Side-chain replacements in a minibinder against enoyl-CoA hydratase

The target is enoyl-CoA hydratase, with the sequence: MSDSTTETVLLEKSVDGKVAYITLNRPAHFNAITSSLPRELRAAVRMANADGDIHCIVLKGAGPGFCGGYDLTLTAETAERGKTQGSQDVSKGYDPFQDYQMMKENTECFAELFHSHKPTVAQVHGAAVAGGSDIALSCDLVVMADDARIGYPPSRVWGCPTTAMWAYRVGVEKAKRILFTGDLISGKEAEAMGLILQSVPHAQLEQTVKLLTDRISSVPINQLWMQKQVINSTIEGGVAASQRLAVVFDGLTRNSPEGIAFQQMAAKQGFKAAIKARDSPGKSEEYRRRWKSSL

The starting binder has the sequence: SKKEEKEDKVILKIYKELKKKDGKNITLESFKKIVKKVKKEFGLTNDEIQEVLFIMYSYLANTGFDDDEEDEEFLEMVDAVAEELS

Structure prediction before any mutation:
């Protein structure tokens, strides 16, 4: 195991060596996705796949939550590198092929969880939001704390999930309902909709995942891989097609009039003001409250 | 950077103090007490703790913490305390 105190992604093994624990480790930043985090996650998954003793992988977040999505806040690092749009330096003009290549690579890195030889389990507390939901839903199984949140609020202005799992897990209509408004849902609501395997009280989350992975780890590694490959084959073509479209449209919508306006507001008035503007027009507390209570 | 590492430690300490208050009992006054305690513990100036609160606000808002009325009230509390330190 590498030095865990300084790394953005940690990899550890269970006492019996059968379970790999991958931890997103930017806890003070809500594990926001940096330019290097996707590749570090891919590397950790590949290391776990190469280990002959590991039967399955748990992915979790350090600190108060799972993952808050891409780190789009304006920071001294961003300002010092010049103007950026997503992770692209646009000082010489925006290049849509560079944006596509970045989003394709990030999506492929997260898809290592879907394609992994070994079962992957997301242990979600706090929030798995935007790109964070892409990571969580790339796992085979998701277990959430009852009060944790998952969703894609940026879709109120731009972007779309780069995972196909919303529609495959909850059906097309509910996926549209959630993604049209960018509503966040709780772990309880996510389980009720079929988005995730199971929701439990936060205090029981770690033990519930341990019991699940202990049961999975009693099965031979080859059987786990063959079963996962067979099941994935039923959706793999649609997953690939959806991901290709999503990585293109994510970039396109960032450069729509509304996406540009949001970025200009963030640059001129600060990210706080831009987020308030984004989330204010999308809120209808009465309808959202009634819809959630019917789940 | 070493500044970022210190800021991260301060943010995490604030989260730990908030977790001790488990549930919905965080008031403006109790949050002010937490901020004052952490500021003193790390020897921070008003400008330094204000910057920490701004960073904290930004990440919480990005996670959709203002998606309902209770969460929005908490974000406004963080903002209000940060403004009082200026």
């Amino acid at each position: 195991m590498s030095d865990s105190t300084t790394e953005t992604v940690l990899l550890e093994k269970s006492v019996d060596g059968k379970v790999a624990y991958i931890t997103l480790n930017r806890p003070a930043h809500f594990n926001a996705i940096t330019s290097s985090l996707p590749r570090e996650l891919r590397a950790a998954v590949r290391m776990a796949n190469a280990d002959g003793d590991i039967h399955c992988i748990v992915l979790k977040g350090a600190g108060p939550g799972f993952c808050g999505g891409y780190d789009l806040t304006l920071t001294a690092e961003t300002a010092e590198r010049g103007k950026t749009q997503g992770s692209q330096d646009v000082s010489k003009g925006y290049d849509p092929f560079q944006d596509y290549q970045m989003m394709k690579e990030n999506t492929e890195c997260f898809a290592e969880l879907f394609h992994s030889h070994k079962p992957t389990v997301a242990q979600v507390h706090g929030a798995a939001v935007a790109g964070g939901s892409d990571i969580a839903l790339s796992c085979d199984l998701v277990v959430m704390a009852d009060d944790a949140r998952i969703g894609y609020p940026p879709s109120r202005v731009w972007g779309c999930p780069t995972t196909a799992m919303w529609a495959y897990r909850v059906g097309v209509e509910k996926a549209k309902r959630i993604l049209f408004t960018g509503d966040l849902i709780s772990g309880k609501e996510a389980e009720a909709m079929g988005l995730i395997l199971q929701s439990v009280p936060h205090a029981q989350l770690e033990q519930t995942v341990k019991l699940l992975t202990d049961r999975i780890s009693s099965v031979p590694i080859n059987q786990l891989w063959m079963q996962k490959q067979v099941i994935n084959s039923t959706i793999e073509g649609g997953v690939a097609a959806s991901q290709r479209l999503a990585v293109v449209f994510d970039g396109l919508t960032r450069n729509s009039p509304e996406g540009i306006a949001f970025q200009q507001m963030a640059a001129k008035q600060g990210f706080k003001a831009a987020i308030k503007a984004r989330d204010s027009p999308g809120k209808s507390e009465e309808y959202r409250r009634r819809w959630k209570s019917s789940l | 950077s070493k500044k970022e590492e210190k800021e991260d430690k301060v943010i995490l300490k604030i989260y730990k103090e908030l977790k001790k208050k488990d549930g919905k009992n965080i008031t403006l006054e109790s949050f002010k007490k937490i901020v004052k305690k952490v500021k003193k513990e790390f020897g921070l100036t008003n400008d330094e703790i204000q910057e920490v609160l701004f960073i904290m606000y930004s990440y919480l808002a990005n996670t959709g913490f203002d998606d309902d009325e209770e969460d929005e009230e908490f974000l406004e509390m963080v903002d209000a305390v940060a403004e009082e330190l200026s």

All structures and binding effects described here are predicted by computation, not measured in a laboratory.

The first mutant changes I to Y at position 11, in helix 1, and S to R at position 58, in helix 3. I11 rests on the target's A28, while S58 only grazes its T73. Predicted affinity after these replacements stands below that of the starting design, which remains the reference. No reliable binding mode emerges. Both new side chains are bulkier, so crowding is possible at either site.

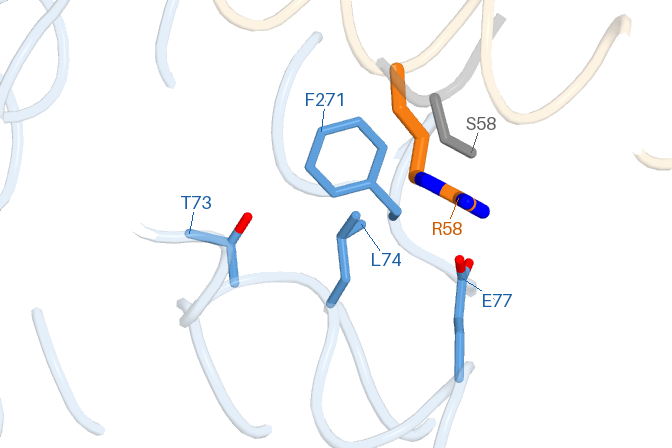
S to R at position 58 near the target's T73, L74, E77 and F271, with the old side chain gray, the new one orange and target residues blue. The close-ups each come from a single predicted structure, whose polar contacts are dashed; the text counts only contacts that most of the models share.

The next mutant changes D to E at position 8 and Y to R at position 15, both in helix 1. D8 touches the target's A28 and hydrogen-bonds to its H29, and Y15 lies against its P64. This form is predicted to grip the target far less tightly, and its placement is uncertain. Arginine may be a poor substitute for a ring against proline, or the longer glutamate may misplace the hydrogen bond.

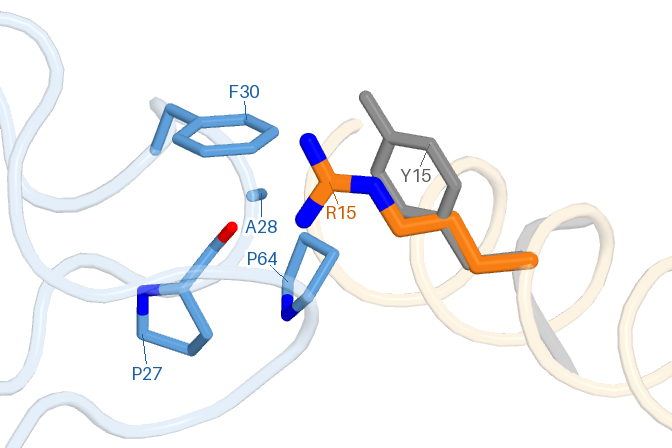
Y to R at position 15, overlaid on the reference pose, with the target's P27, A28, F30 and P64.

Another mutant combines D to P at position 8, D to S at position 67 and D to E at position 79. Besides the D8 contacts just described, the loop residue D67 touches the target's L184 and bonds through its backbone to R288, while D79 in helix 4 forms a salt bridge with the target's K272. Applied together, the replacements yield a much looser predicted binder with no dependable pose. Proline may disrupt helix 1, although the charge lost at position 67 could also matter.

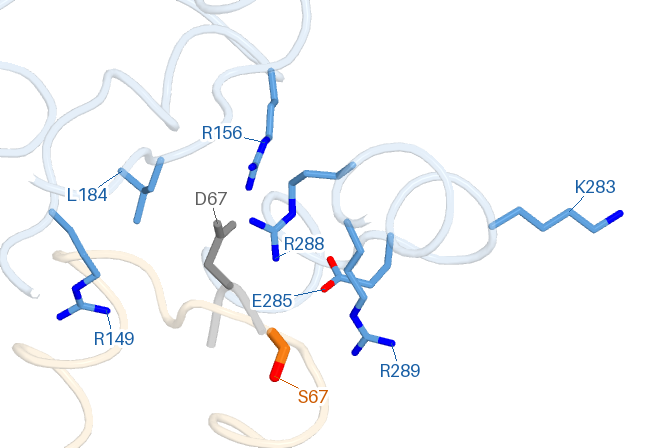
D to S at position 67, with the target's R149, R156, L184 and R288.

L to A at position 12 is then paired with Y to M at position 59. L12 covers the target's P27 and A28, and Y59 both contacts and hydrogen-bonds to its H29 and D71. After these replacements, computed affinity is much lower, and the binder cannot be placed with confidence. Alanine offers less nonpolar surface and methionine lacks the ring and hydroxyl, so either could be responsible.

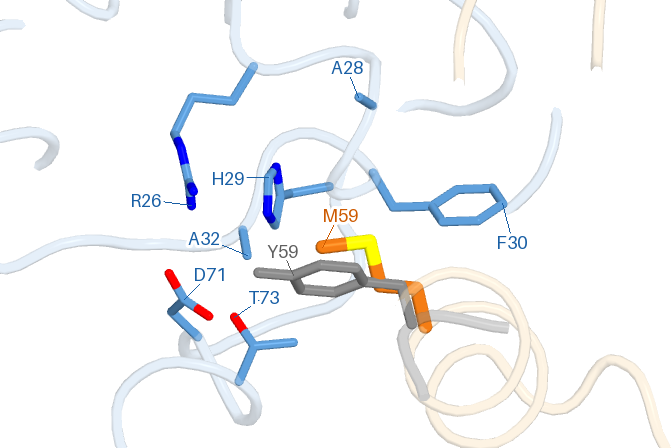
Y to M at position 59, with the target's H29, F30, D71 and T73.

The following mutant changes E to A at position 7, I to M at position 11 and T to M at position 63. E7 has no persistent target contact, I11 meets the target's A28, and T63 in helix 3 meets its F30 and A127. If these replacements are introduced, binding is expected to improve, and the mutant becomes the reference. A7 stays clear of the target, M11 retains A28, and M63 adds the target's G68 to the threonine's contacts. The binder's Y15 also gains F30, and its Y59 gains T73. Methionine may fill the nonpolar patch better than threonine, but no replacement is tested alone.

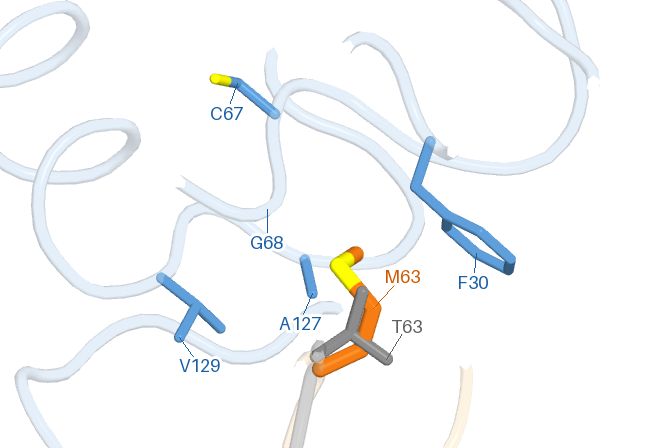
T to M at position 63, with the target's F30, G68, A127 and V129.

On this background, a mutant changes S to M at position 58, N to I at position 62 and D to Y at position 67. S58 now touches the target's T73 and F271, and N62 meets F271 and hydrogen-bonds to the G68 backbone. D67 forms salt bridges with the target's R156 and R288. Modelled affinity stands far below that of the reference, without a credible pose. The loss of polar partners at position 62 or 67 is a plausible cause.

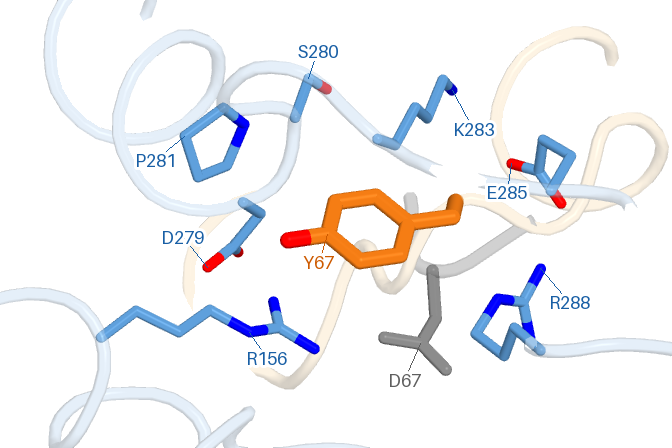
D to Y at position 67, with the target's R156, D279, K283 and R288.

D to Y at position 67 is next combined with L to V at position 12, giving up the same arginine-bound aspartate and the leucine on the target's P27 and A28. This form is predicted to hold the target much less tightly, again with no well-defined placement. Suspicion falls on the shared tyrosine, which cannot offset the arginines' positive charge.

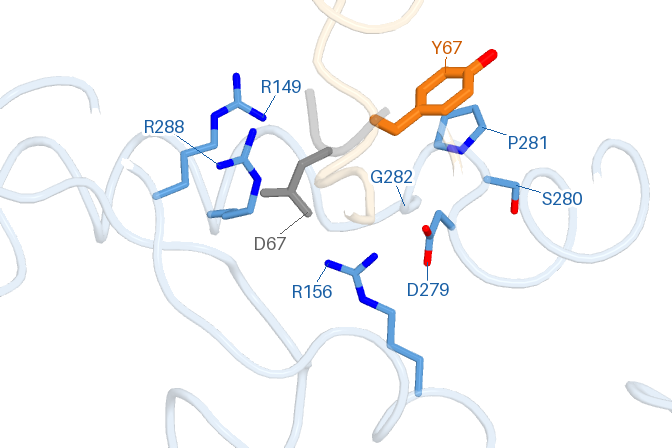
D to Y at position 67 in this mutant, with the target's R149, R156, D279 and R288.

S to M at position 58, where serine touches the target's T73 and F271, is then tested alone. It yields a tighter predicted binder and is carried forward. M58 keeps both neighbours, probably covering the phenylalanine more fully. The binder's F54 gains the target's K272, and the backbones of A61 and N62 bond to its R278, while the N62–G68, M63–A127 and D67–L184 contacts lapse. The earlier loss in the mutant containing M58 therefore probably arose at position 62 or 67.

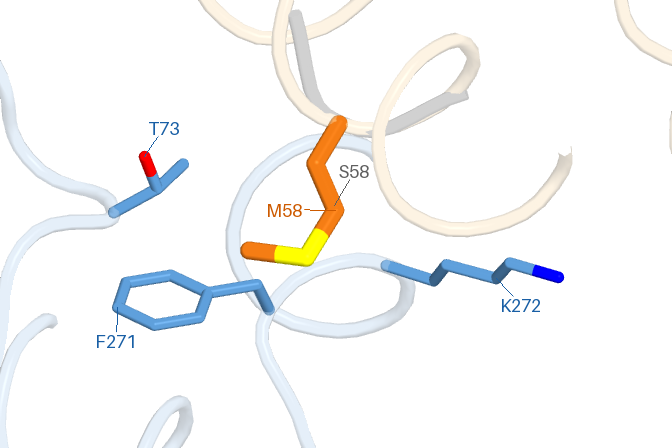
S to M at position 58, with the target's T73, F271 and K272.

The next mutant changes Y to F at position 59 and F to D at position 65. Y59 hydrogen-bonds to the target's H29 and D71 and lies against H29, F30 and T73, while the loop residue F65 contacts its A127, R149 and L184. After these replacements, predicted affinity is far lower. The binder shifts, and F59 retains only F30. D65 keeps L184 and forms salt bridges with the target's R149, R288 and K292, but these apparently cannot make up for the missing hydroxyl at position 59, the missing ring at position 65, or both.

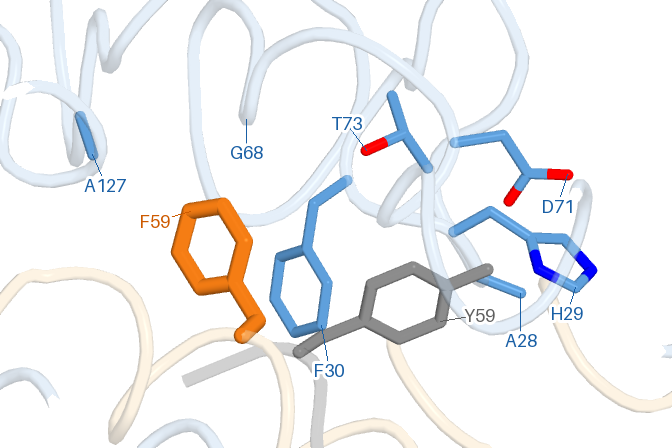
Y to F at position 59, with the target's H29, F30, D71 and T73.

A further mutant changes M to A at position 11, Y to F at position 15 and Y to F at position 57. These residues touch, respectively, the target's A28, its F30 and P64, and its K272. If the replacements are made, binding is expected to weaken greatly. A11 and F57 keep their partners, but F15 loses F30, and in the altered pose the binder's Y59 no longer hydrogen-bonds to the target's H29. Reduced packing along helix 1 may contribute, though the contacts do not single out a cause.

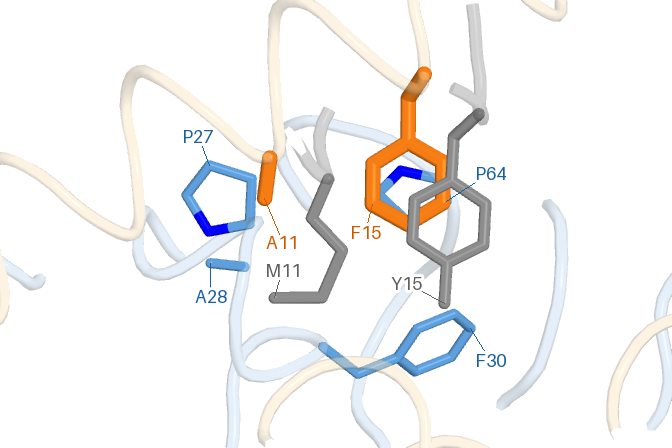
Y to F at position 15 and M to A at position 11, with the target's P27, A28, F30 and P64.

K to R at position 19 is then paired with I to V at position 55. K19, in helix 1, just brushes the target's H202, and I55, in helix 3, has no lasting contact. Computed affinity stands above that of the reference, and both replacements are kept. R19 lies against H202 and forms a salt bridge with the target's D147, V55 meets its H29, and M63 regains its A127. Arginine's broad, flat charged group plausibly suits neighbouring histidine and aspartate, although valine may share the credit.

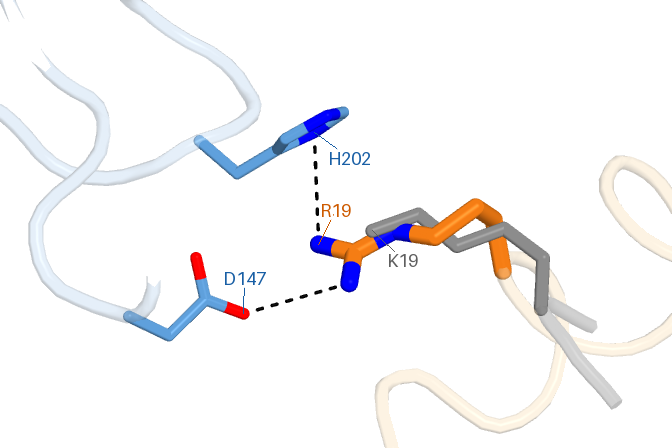
K to R at position 19, with the target's D147 and H202.

R to F at position 19 exchanges that arginine, bound to the target's D147 and H202, for an uncharged ring. This form is predicted to grip less tightly. The binder moves, F19 settles on the target's F30 and P64, and the backbone bonds to its R278 disappear. Although the binder's K21 takes over D147, the result suggests that arginine better maintains the favorable orientation.

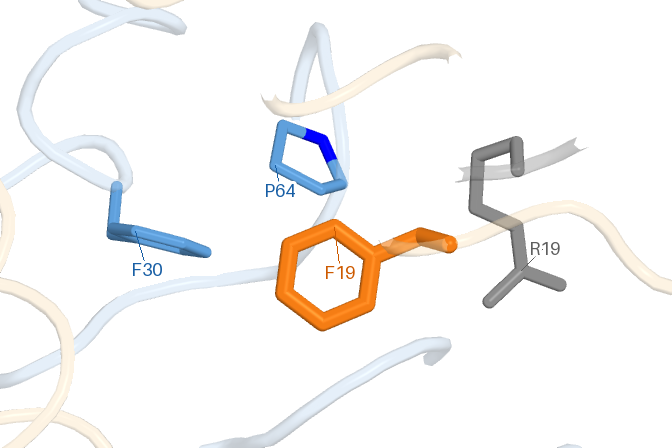
R to F at position 19, with the old binder overlaid on the new pose and the target's F30 and P64 shown.

Another mutant changes L to V at position 12 and M to Q at position 58, residues that now contact the target's P27 and F271, respectively. Together they yield a tighter modelled binder, which becomes the reference. Both new residues keep those partners, while the binder's N62 leaves F271 and D67 is no longer close to the like-charged target residue D183. Reduced repulsion might help, but the contacts do not clearly explain the gain. That valine is tolerated here further implicates Y67 in their earlier pairing.

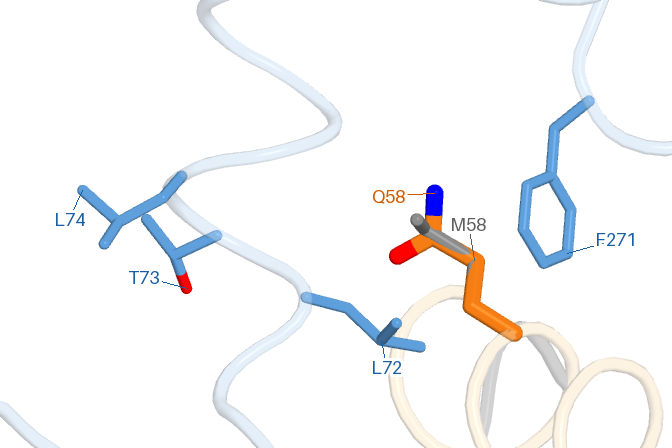
M to Q at position 58, with the target's L72, T73, L74 and F271.

The next mutant changes Y to D at position 57, N to M at position 62 and M to V at position 63. Y57 rests on the target's K272, N62 touches its L72 and bonds through the backbone to R278, and M63 spans its F30, G68, A127 and V129. After these replacements, predicted affinity is much lower. The pose changes, D57 forms a salt bridge with K272, M62 meets G68 and F271 instead of its former partners, and V63 retains only F30 and A127. The shorter valine probably underfills the patch, though the other replacements may also cost binding.

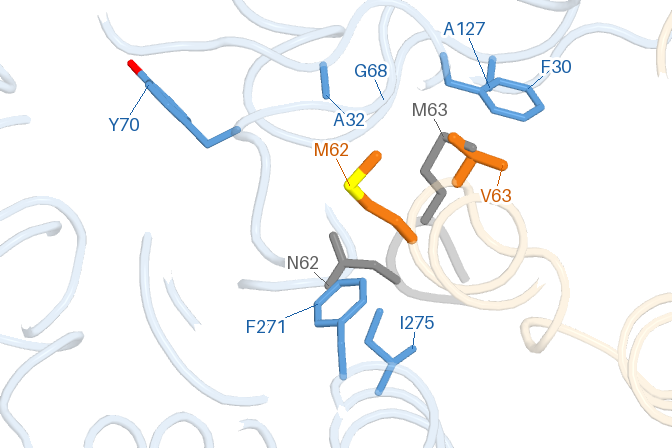
N to M at position 62 and M to V at position 63, with the target's F30, G68, A127 and F271.

The best design overall carries A7, M11, V12, R19, V55, Q58 and M63. It is predicted to bind far better than the starting design, with a confidently modelled interface, and its sequence is: SKKEEKADKVMVKIYKELRKKDGKNITLESFKKIVKKVKKEFGLTNDEIQEVLFVMYQYLANMGFDDDEEDEEFLEMVDAVAEELS

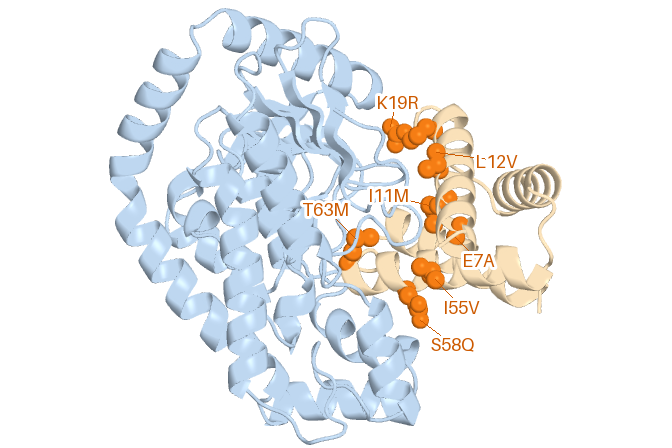
The final complex, with the target pale blue, the binder pale orange and side chains that differ from the start as orange spheres.

The predictions favor a binder whose helix 3 places a long nonpolar side chain at position 63 against the target's F30, G68, A127 and V129, and a tyrosine at position 59 to hydrogen-bond with its D71. Position 58 suits an uncharged, flexible methionine or glutamine beside the target's F271, and the backbone at positions 61 and 62 engages its R278. In helix 1, the favored pattern is M11, V12 and Y15 over the target's P27, A28 and P64, with R19 at its D147 and H202. The binder's loop and helix 4 supply F65 against the target's A127 and L184, and acidic residues, notably D67 and D79, for its R156, R288 and K272.

Although most were tested only in combination, the changes that the predictions argue against are proline in helix 1, removal of the charge at position 67, loss of the tyrosine hydroxyl at position 59, nonpolar residues at position 62, and the exchange of interface rings for charged side chains, even when new salt bridges form.